Mutations in a minibinder designed against a VOC family protein

The target is a VOC family protein from a Candidatus Saccharibacteria bacterium.

Target sequence: MLGESTIFATIAVSDIAAGKQFYGETLGLEQTDENPGGVTYTSGTGKLFVYQSPAAGKGQATCAAWNVGDIDAVVADLKQKGVVFEHYEGMPGEWDGDVLVIGNMKAGWFKDPDGNILSVGSTE

Starting minibinder sequence: SEKEEYLFNFYLLRDFFINQAAANPKEAKRLKKIIKYADKVIYLVEELGANPKEMSKKLAKYIEEN

Predicted structure:
């Protein structure tokens, strides 16, 4: 039934050209399809549909999250490509540069051009 | 406000634990306890006026100990 059907995650952006620049070029995700309303990217075994909507960037929850092996290397690479990582004053845990360390976990947050919140994380 | 900033931080960290529990099934039982405590912290600050800075310290300690 539903579980036999293909699923993909969706992220709304206000300007599809800016979205393609961010997700395709800055983040380096591979584009696999495009239609007038949006672009499909792959990342690992997952798929992400980035589409134009005036509702873009209005949520405060994390829209997408990557579980990575070497978060320090991923964060360094993204920073070199111009991604600005968020720093949250008073967040539980300890900041090691742009990476939060809490328990046996590490996390980093950043935003796309519309303020959609994205994250990378690892568990040691 | 300071309260709103702390609440945003708590929600964001709670979301992170939910995502980690989904990505790491071996950690799910432990992380569910942490998520439940984070929800309690949010409730105490948002609805009952608990001091957000003190609750942030308690949440950090709970995570380190579990």
């Amino acid at each position: 039934m539903l579980g036999e059907s293909t699923i993909f995650a969706t992220i709304a952006v206000s300007d599809i050209a800016a979205g393609k620049q961010f997700y395709g070029e800055t983040l380096g995700l591979e584009q696999t399809d495009e239609n007038p309303g949006g672009v499909t990217y792959t990342s690992g075994t997952g798929k992400l549909f980035v589409y134009q909507s005036p509702a873009a960037g209005k949520g405060q929850a994390t829209c997408a999250a990557w579980n990575v092996g070497d978060i320090d290397a991923v964060v360094a690479d993204l920073k070199q490509k111009g991604v600005v990582f968020e720093h949250y004053e008073g967040m539980p845990g300890e900041w090691d540069g742009d990476v939060l360390v809490i328990g046996n976990m590490k996390a980093g947050w950043f935003k796309d051009p519309d303020g959609n919140i994205l994250s990378v994380g690892s568990t040691e | 406000s300071e309260k709103e900033e702390y609440l945003f931080n708590f929600y964001l960290l709670r979301d992170f634990f939910i995502n980690q529990a989904a990505a790491n099934p071996k950690e799910a039982k432990r992380l569910k306890k942490i998520i439940k405590y984070a929800d309690k912290v949010i409730y105490l600050v948002e609805e009952l006026g608990a001091n957000p800075k003190e609750m942030s310290k308690k949440l950090a300690k709970y995570i380190e100990e579990n």

All structures and outcomes below are computed predictions, plausible but untested by experiment.

1. The first candidate carries the binder mutations L12E, N24G and E64Q, and it scores below the starting design. The model cannot place it reliably on the target, so only the original contacts can be read. Leu12, in the binder's first helix, lies against target Tyr88, Met91 and Trp109, whereas loop residue Asn24 and third-helix Glu64 only graze the surface. A charge on that hydrophobic patch is the likeliest cost. The starting design remains the running best.

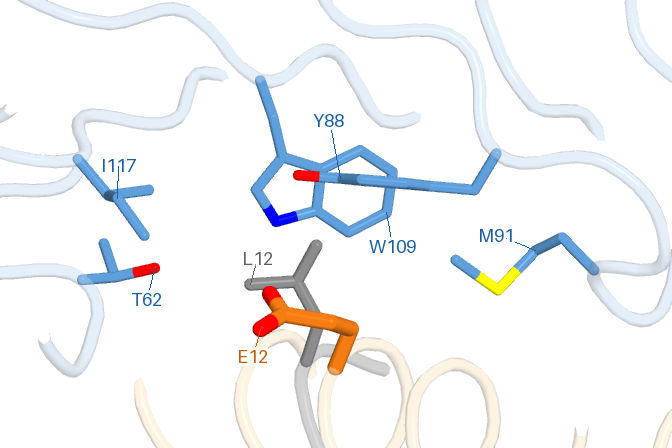
The L12E mutation, with the old side chain in gray and the new one in orange, beside target Tyr88, Met91 and Trp109 in blue. The close-ups each come from a single predicted structure, whose polar contacts are dashed; only those that persist from model to model count as bonds in the text.

2. With Y6R, F16I and E27K, the candidate scores level with the running best and is not kept. In the first helix, Arg6 hydrogen bonds to the backbone of target Gly90, where tyrosine simply rested. Ile16 retains phenylalanine's contacts with target Met105, Ala107 and Trp109 but not Gly121. Second-helix Lys27 forms a salt bridge with target Glu124, and binder Asp15 gains hydrogen bonds to target Thr62. These polar gains may offset lost packing, which extends to binder Leu13 and Leu59.

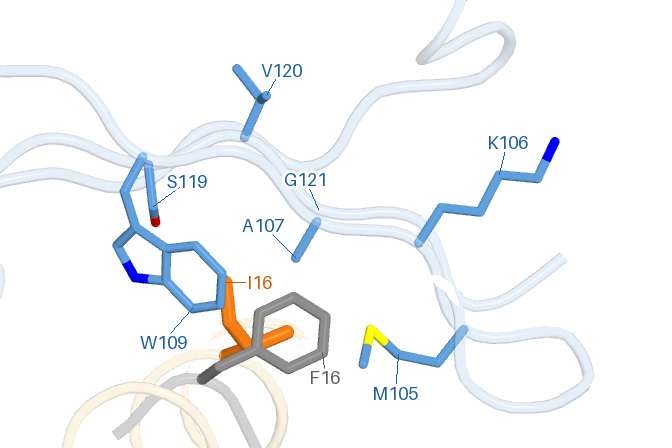
F16I beside target Met105, Ala107, Trp109 and Gly121.

3. Combining N19D, A60I and E64Q gives a candidate that underperforms badly in silico, and its position on the target is uncertain. Binder Asn19, in the first helix, originally touches target Ala65, while third-helix Ala60 sits against target Pro92. Aspartate brings a charge next to a nonpolar residue, and isoleucine may crowd the proline, but neither effect is isolated.

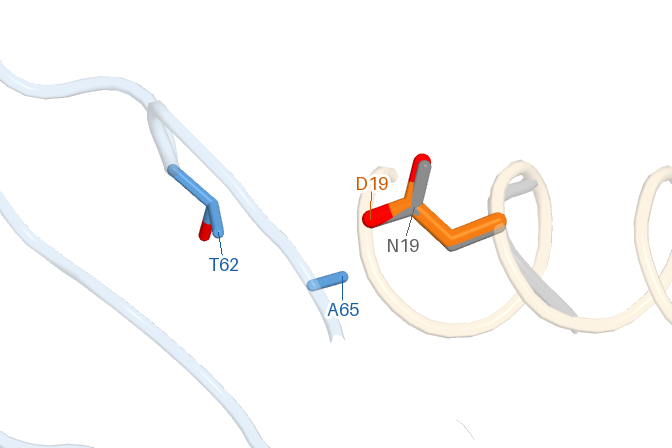
N19D near target Thr62 and Ala65, with the variant superimposed on the earlier design's pose.

4. The mutations F8I, L12D and E27D put the next candidate far below the running best, with no dependable binding mode. Isoleucine removes the first-helix aromatic ring that meets target Tyr88, and aspartate places a short, charged group where Leu12 covered the adjoining hydrophobic patch. Both are more plausible causes than shortening binder Glu27, which only brushes target Thr123.

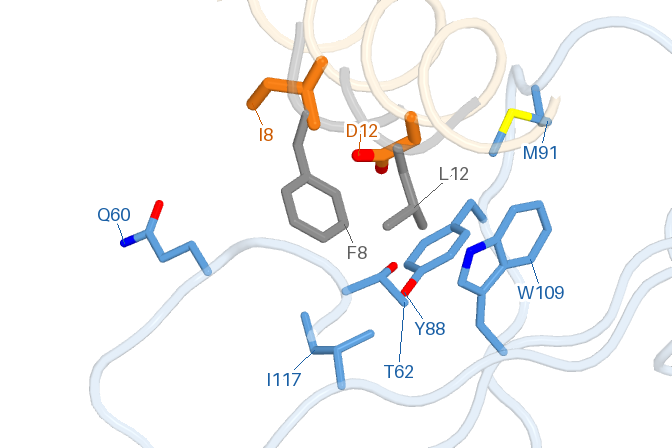
L12D and F8I near target Tyr88, Met91, Trp109 and Ile117.

5. A candidate bearing Q20S, I63W and E64A underperforms the running best in silico, and the model leaves its placement unresolved. Binder Gln20 originally skims target Asn67 and the strand from Gly121 to Thr123, which serine would struggle to reach. Third-helix Ile63 rests on target Ile102, where a tryptophan may be too bulky. The neighboring binder Glu64 has little contact to lose.

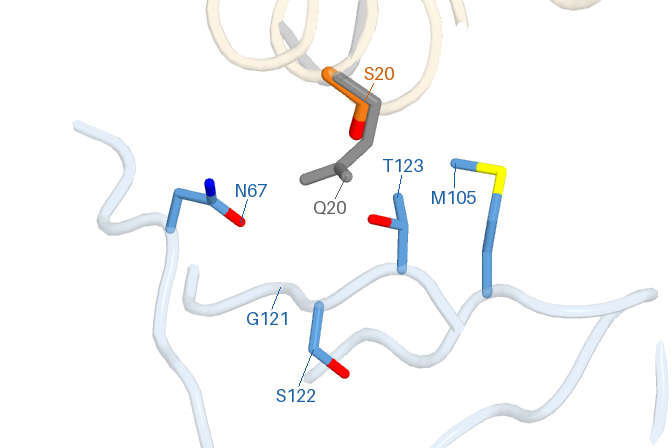
Q20S facing target Asn67, Met105, Gly121, Ser122 and Thr123.

6. Together, N9L, L12A and S56R score below the running best. First-helix Leu9 contacts target Tyr88, Gly90 and Met91 but cannot make asparagine's hydrogen bond to the Glu89 backbone. Ala12 scarcely reaches target Met91 and Trp109. Third-helix Arg56 preserves serine's bond to the target Gly90 backbone and adds contacts with Met91 and Pro92, while binder Tyr6 and Phe10 lose their hold on that loop. Gains elsewhere apparently do not repay the thinner hydrophobic cover and the lost hydrogen bond.

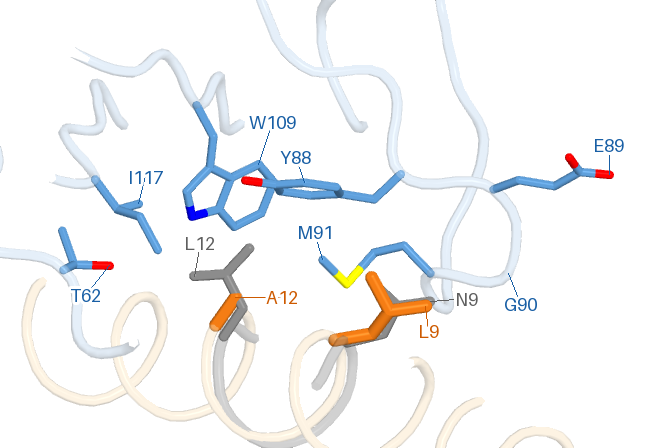
N9L and L12A beside target Tyr88, Glu89, Gly90, Met91 and Trp109.

7. Introducing L12N, F16Y and Q20F drops the candidate far below the running best, and no trustworthy complex emerges. Asparagine resembles leucine in size but is polar, a poor match for target Met91 and Trp109. Tyrosine adds a hydroxyl where Phe16 nestles among target Met105, Ala107, Trp109 and Gly121, possibly burying it without a partner. Phe20 brings bulk to a largely polar area.

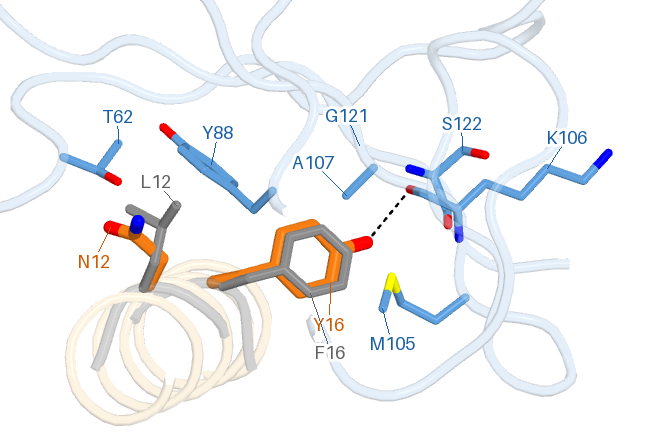
F16Y and L12N near target Tyr88, Met105, Ala107 and Gly121.

8. The candidate with F10A, L13F and N19H underperforms in silico and cannot be positioned with confidence. In the running best, binder Phe10 leans on target Pro92, and Leu13 fits between target Met91, Pro92 and Ile102. Removing one ring and adding another could leave a gap in one place and crowding in the next. The effect of histidine beside target Ala65 is unknown.

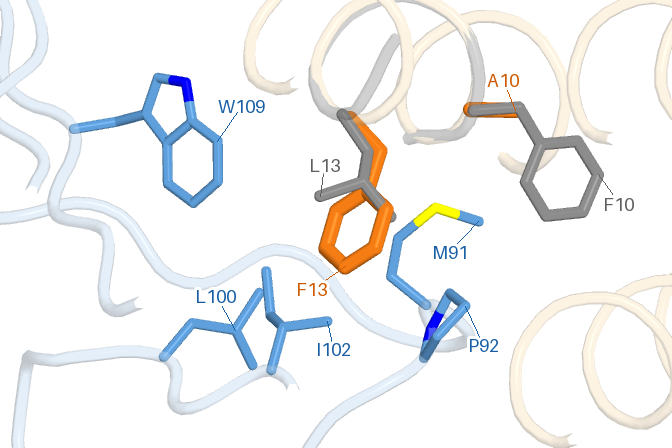
L13F and F10A beside target Met91, Pro92, Leu100 and Ile102.

9. Three mutations in the third helix, S56I, L59G and E64K, score below the running best and leave the binding mode in doubt. Isoleucine lacks the hydroxyl with which Ser56 can bond to the target Gly90 backbone. Glycine removes the Leu59 side chain from target Pro92 and also tends to destabilize helices. The charge reversal at binder position 64 falls at the rim of the interface.

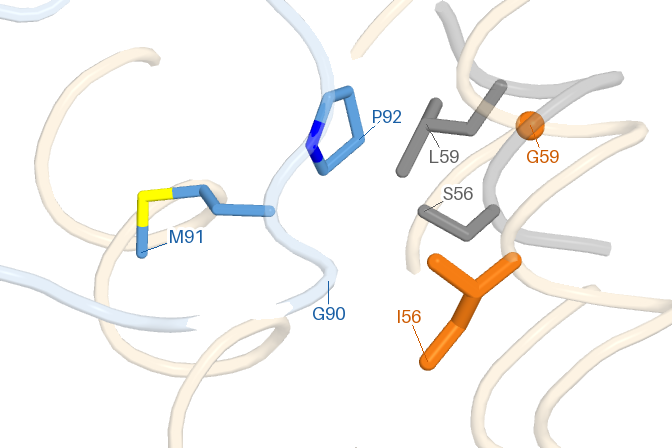
S56I and L59G beside target Gly90, Met91 and Pro92.

10. With L12Y, N19V and L59V, the candidate underperforms the running best in silico, again without a reliable placement. Tyrosine may be too large or rigid for leucine's place among target Tyr88, Met91 and Trp109. The valines replace binder residues that touch target Ala65 and Pro92, and valine is a relatively poor helix former, so the loss could have several sources.

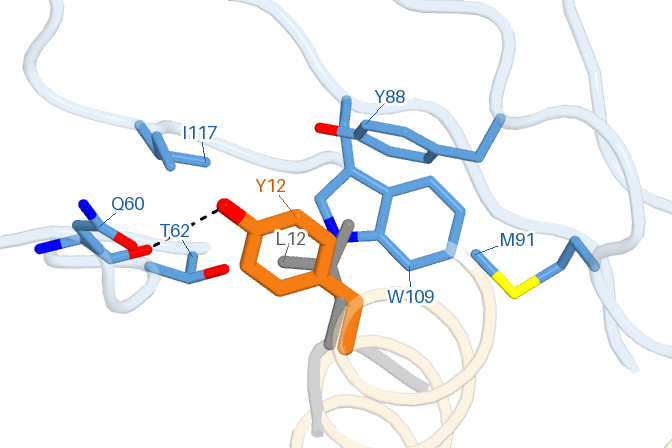
L12Y among target Tyr88, Met91, Trp109 and Ile117.

11. The combination L12V, D15E and S56Q scores below the running best, and its geometry on the target is unsettled. Valine keeps binder position 12 nonpolar but shortens its reach, hinting that shape matters there too. Glutamine may misplace the hydrogen bond that Ser56 makes to target Gly90. First-helix Asp15 only grazes target Ala61, and the effect of lengthening it cannot be separated from the others.

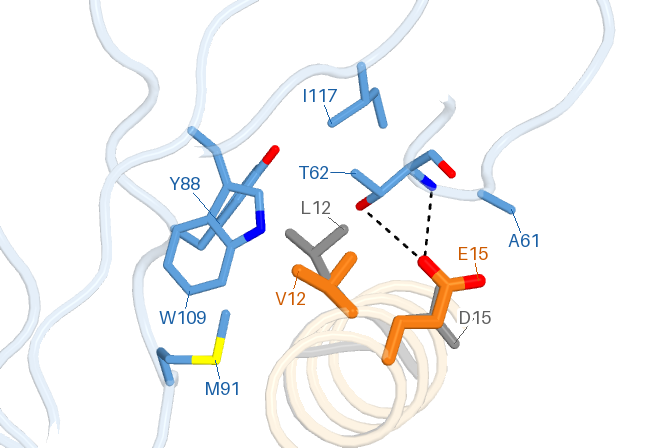
L12V and D15E near target Ala61, Thr62, Tyr88, Met91 and Trp109.

12. The candidate carrying E5R, E27Q and I63V outperforms the running best in silico by a wide margin. First-helix Glu5 has no lasting target contact, whereas Arg5 donates a hydrogen bond to the backbone of target Glu89. Gln27 settles against target Thr123, and Val63 keeps the contact with target Ile102. Binder Asp15 also bonds to the target Thr62 backbone, and binder Phe17 reaches target Ile102. Removing negative charges near target Glu89 and Glu124 may help, although no single mutation can be credited. All three are carried into the new running best.

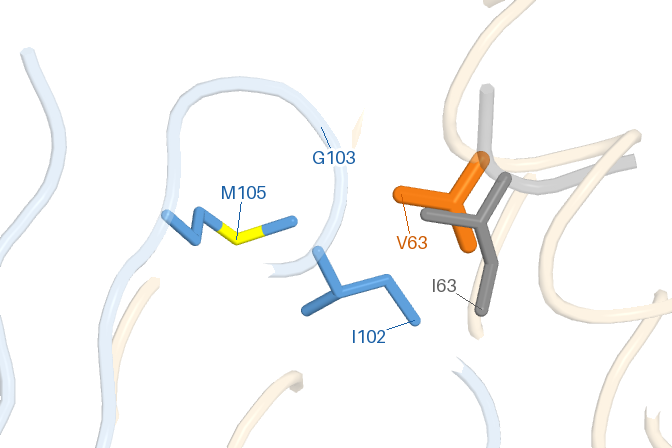
I63V beside target Ile102, Gly103 and Met105.

13. Adding F10V, R30H and S56E yields a candidate far below the new running best. Val10 loses phenylalanine's contact with target Pro92. In the second helix, the shorter His30 gives up arginine's hydrogen bond to target Asn104. Glu56 lies against target Gly90 and Pro92 but, as a carboxylate, cannot donate a hydrogen bond as serine does. Binder Tyr6 also leaves target Gly90, suggesting a generally looser grip on this loop.

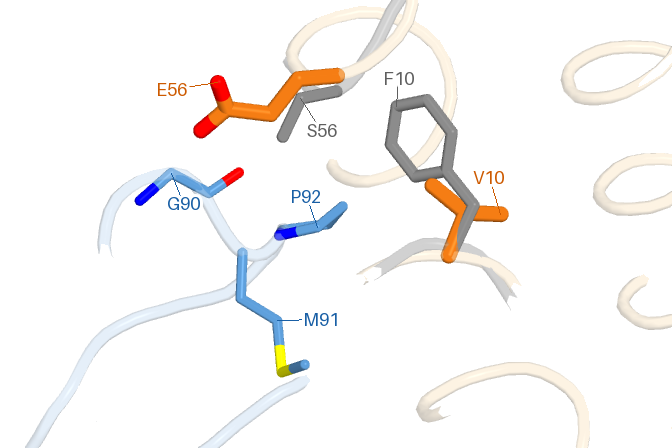
S56E and F10V beside target Gly90, Met91 and Pro92.

14. A candidate with L12E, F17Y and L59M underperforms severely in silico, and the model finds no convincing arrangement for it. Glutamate again replaces Leu12, whose contacts now include target Ile117 alongside Tyr88, Met91 and Trp109. Tyrosine adds a hydroxyl where first-helix Phe17 meets the nonpolar target residues Ile102 and Met105. Both mismatches seem more serious than putting methionine in leucine's place against target Pro92.

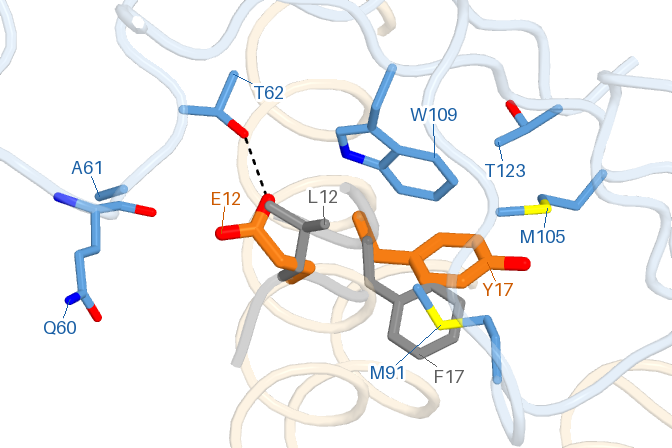
L12E and F17Y near target Thr62, Met91, Met105 and Trp109.

15. The mutations F17M, S56T and E64Q score below the running best. Met17 keeps target Met105 but loses Ile102. Thr56 touches target Pro92 instead of bonding to Gly90, and Gln64 rests on target Ile102, abandoning the bond that Glu64 makes to the Gly103 backbone in the running best. Binder Gln20 and Asn24 gain contacts, while Phe8, Leu12 and Leu13 each shed some packing. The lost backbone hydrogen bonds plausibly contribute to the decline.

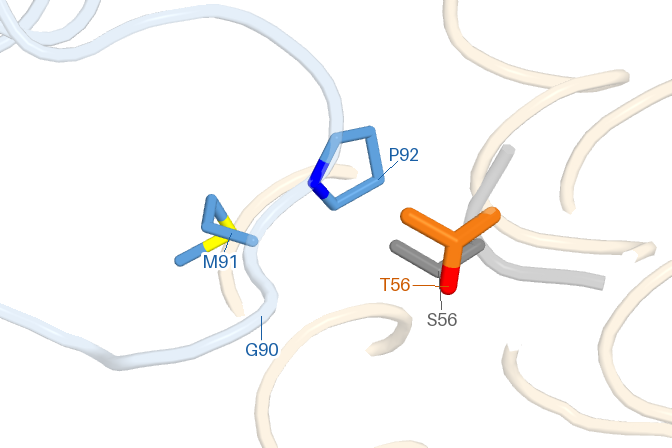
S56T beside target Gly90, Met91 and Pro92.

16. With D15E, F17I and N24H, the candidate outperforms the running best in silico. The longer Glu15 hydrogen bonds to both the backbone and side chain of target Thr62, where aspartate reached only the backbone. His24 turns a glancing contact into a hydrogen bond with target Asn67 and lies against Thr123. Binder Gln27 gains bonds to target Asn104 and the Glu124 backbone. This richer polar network appears to outweigh Ile17 losing target Ile102, though it retains Met105, and Leu12 losing target Ile117. All three mutations join the running best.

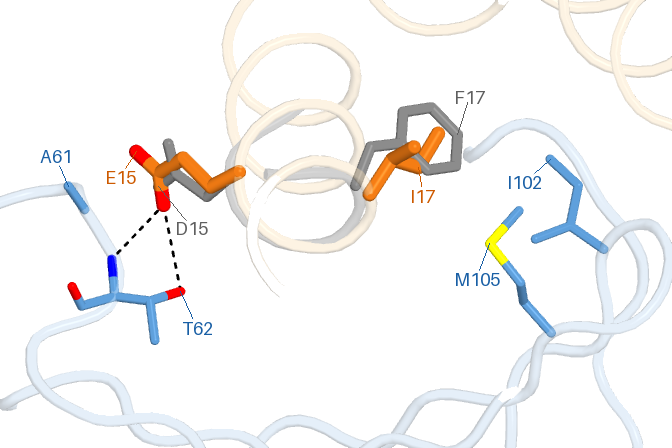
D15E and F17I near target Ala61, Thr62, Ile102 and Met105.

17. Making R5Q, F10M and L12D sends the candidate far below the running best. Gln5 loses arginine's bond to the target Glu89 backbone, while Met10 maintains contact with target Pro92. Asp12 leaves the hydrophobic patch to bond with target Thr62, whose side chain no longer bonds to binder Glu15. Binder Phe8 also comes away from target Tyr88 and Ile117. New hydrogen bonds seem a poor exchange for this nonpolar packing.

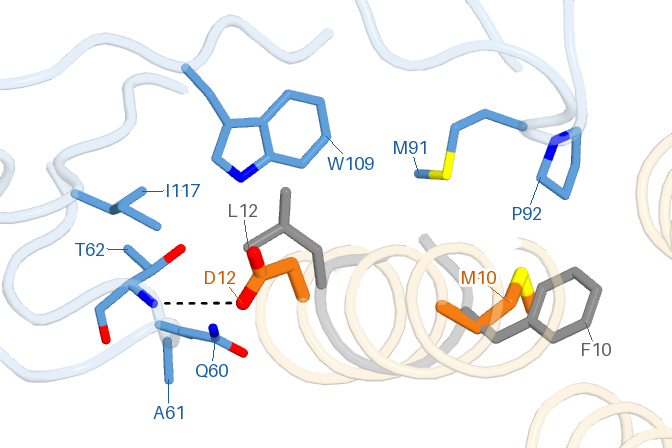
L12D and F10M near target Thr62, Met91, Pro92 and Trp109.

18. The candidate with L12R, F16L and E64W underperforms the running best in silico. Arg12 still lies along target Tyr88, Met91 and Trp109, but brings a charge with it. Leu16 retains only target Ala107 from the broad surface that phenylalanine covers, and Trp64 forfeits the bond to target Gly103 without finding another steady partner. Binder Phe8 again loses target Tyr88 and Ile117. Reduced packing at the center is a likely contributor.

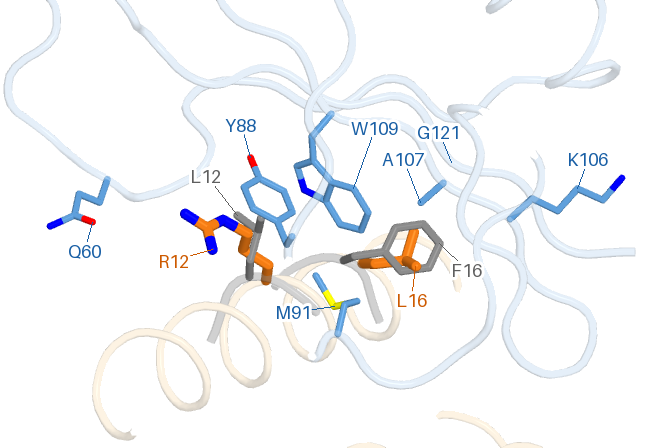
F16L and L12R among target Tyr88, Met91, Ala107, Trp109 and Gly121.

19. The mutations L12A, F16L and E64M also score below the running best. Ala12 reaches only target Trp109, and Leu16 touches target Ala107 and Trp109 but misses Met105, Lys106 and Gly121. Met64 merely brushes target Gly103, with no hydrogen bond. Shrinking two neighboring side chains probably leaves the hydrophobic surface underfilled, even though they stay nonpolar.

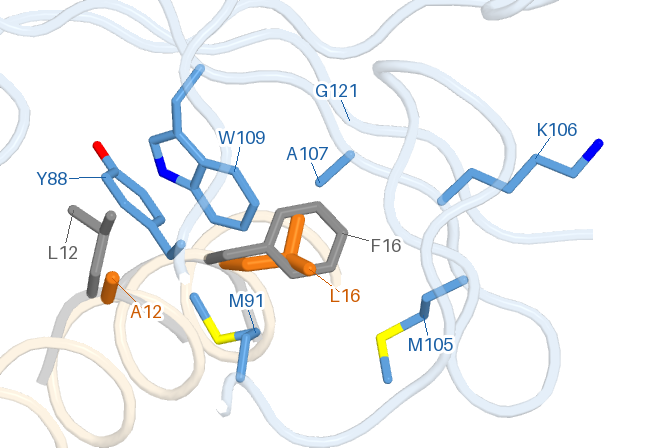
F16L and L12A among target Tyr88, Met91, Met105, Ala107 and Trp109.

The best design overall is candidate 16, which carries E5R, D15E, F17I, N24H, E27Q and I63V. It scores far above the starting design, and its interface is modelled with confidence.

Final minibinder sequence: SEKERYLFNFYLLREFIINQAAAHPKQAKRLKKIIKYADKVIYLVEELGANPKEMSKKLAKYVEEN

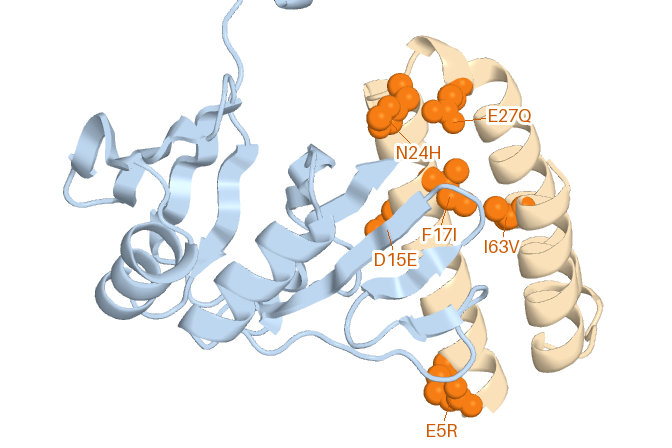
The whole final complex, with the target in pale blue, the binder in pale orange and the side chains that differ from the start as orange spheres.

The predictions favor a binder whose first helix lays nonpolar side chains across the target's hydrophobic surface. Leucine suits binder position 12, against target Tyr88, Met91 and Trp109: every candidate replacing it scores lower, although always with other mutations present. Phenylalanine at binder position 16 covers target Met105, Ala107, Trp109 and Gly121, with isoleucine apparently tolerated in one combination. Binder Phe8, Leu13, Ile17 and Val63 extend this nonpolar contact, while Phe10, Leu59 and the small Ala60 surround target Pro92.

Around that core, the predictions favor polar side chains of suitable reach. Binder Arg5 and Asn9 bond to the backbone of target Glu89, Ser56 to that of Gly90, and Glu64 to that of Gly103. Binder Glu15 pairs with target Thr62, Gln20 with Thr123, His24 with Asn67, and both Gln27 and Arg30 with Asn104. The gains in this design come from grouped mutations that add such peripheral bonds while largely preserving the core. The predictions disfavor charged, polar or undersized residues at binder position 12, leucine or tyrosine at position 16, reduced cover over target Pro92, and replacements for binder Ser56 or Glu64 that sacrifice their hydrogen bonds to the target backbone.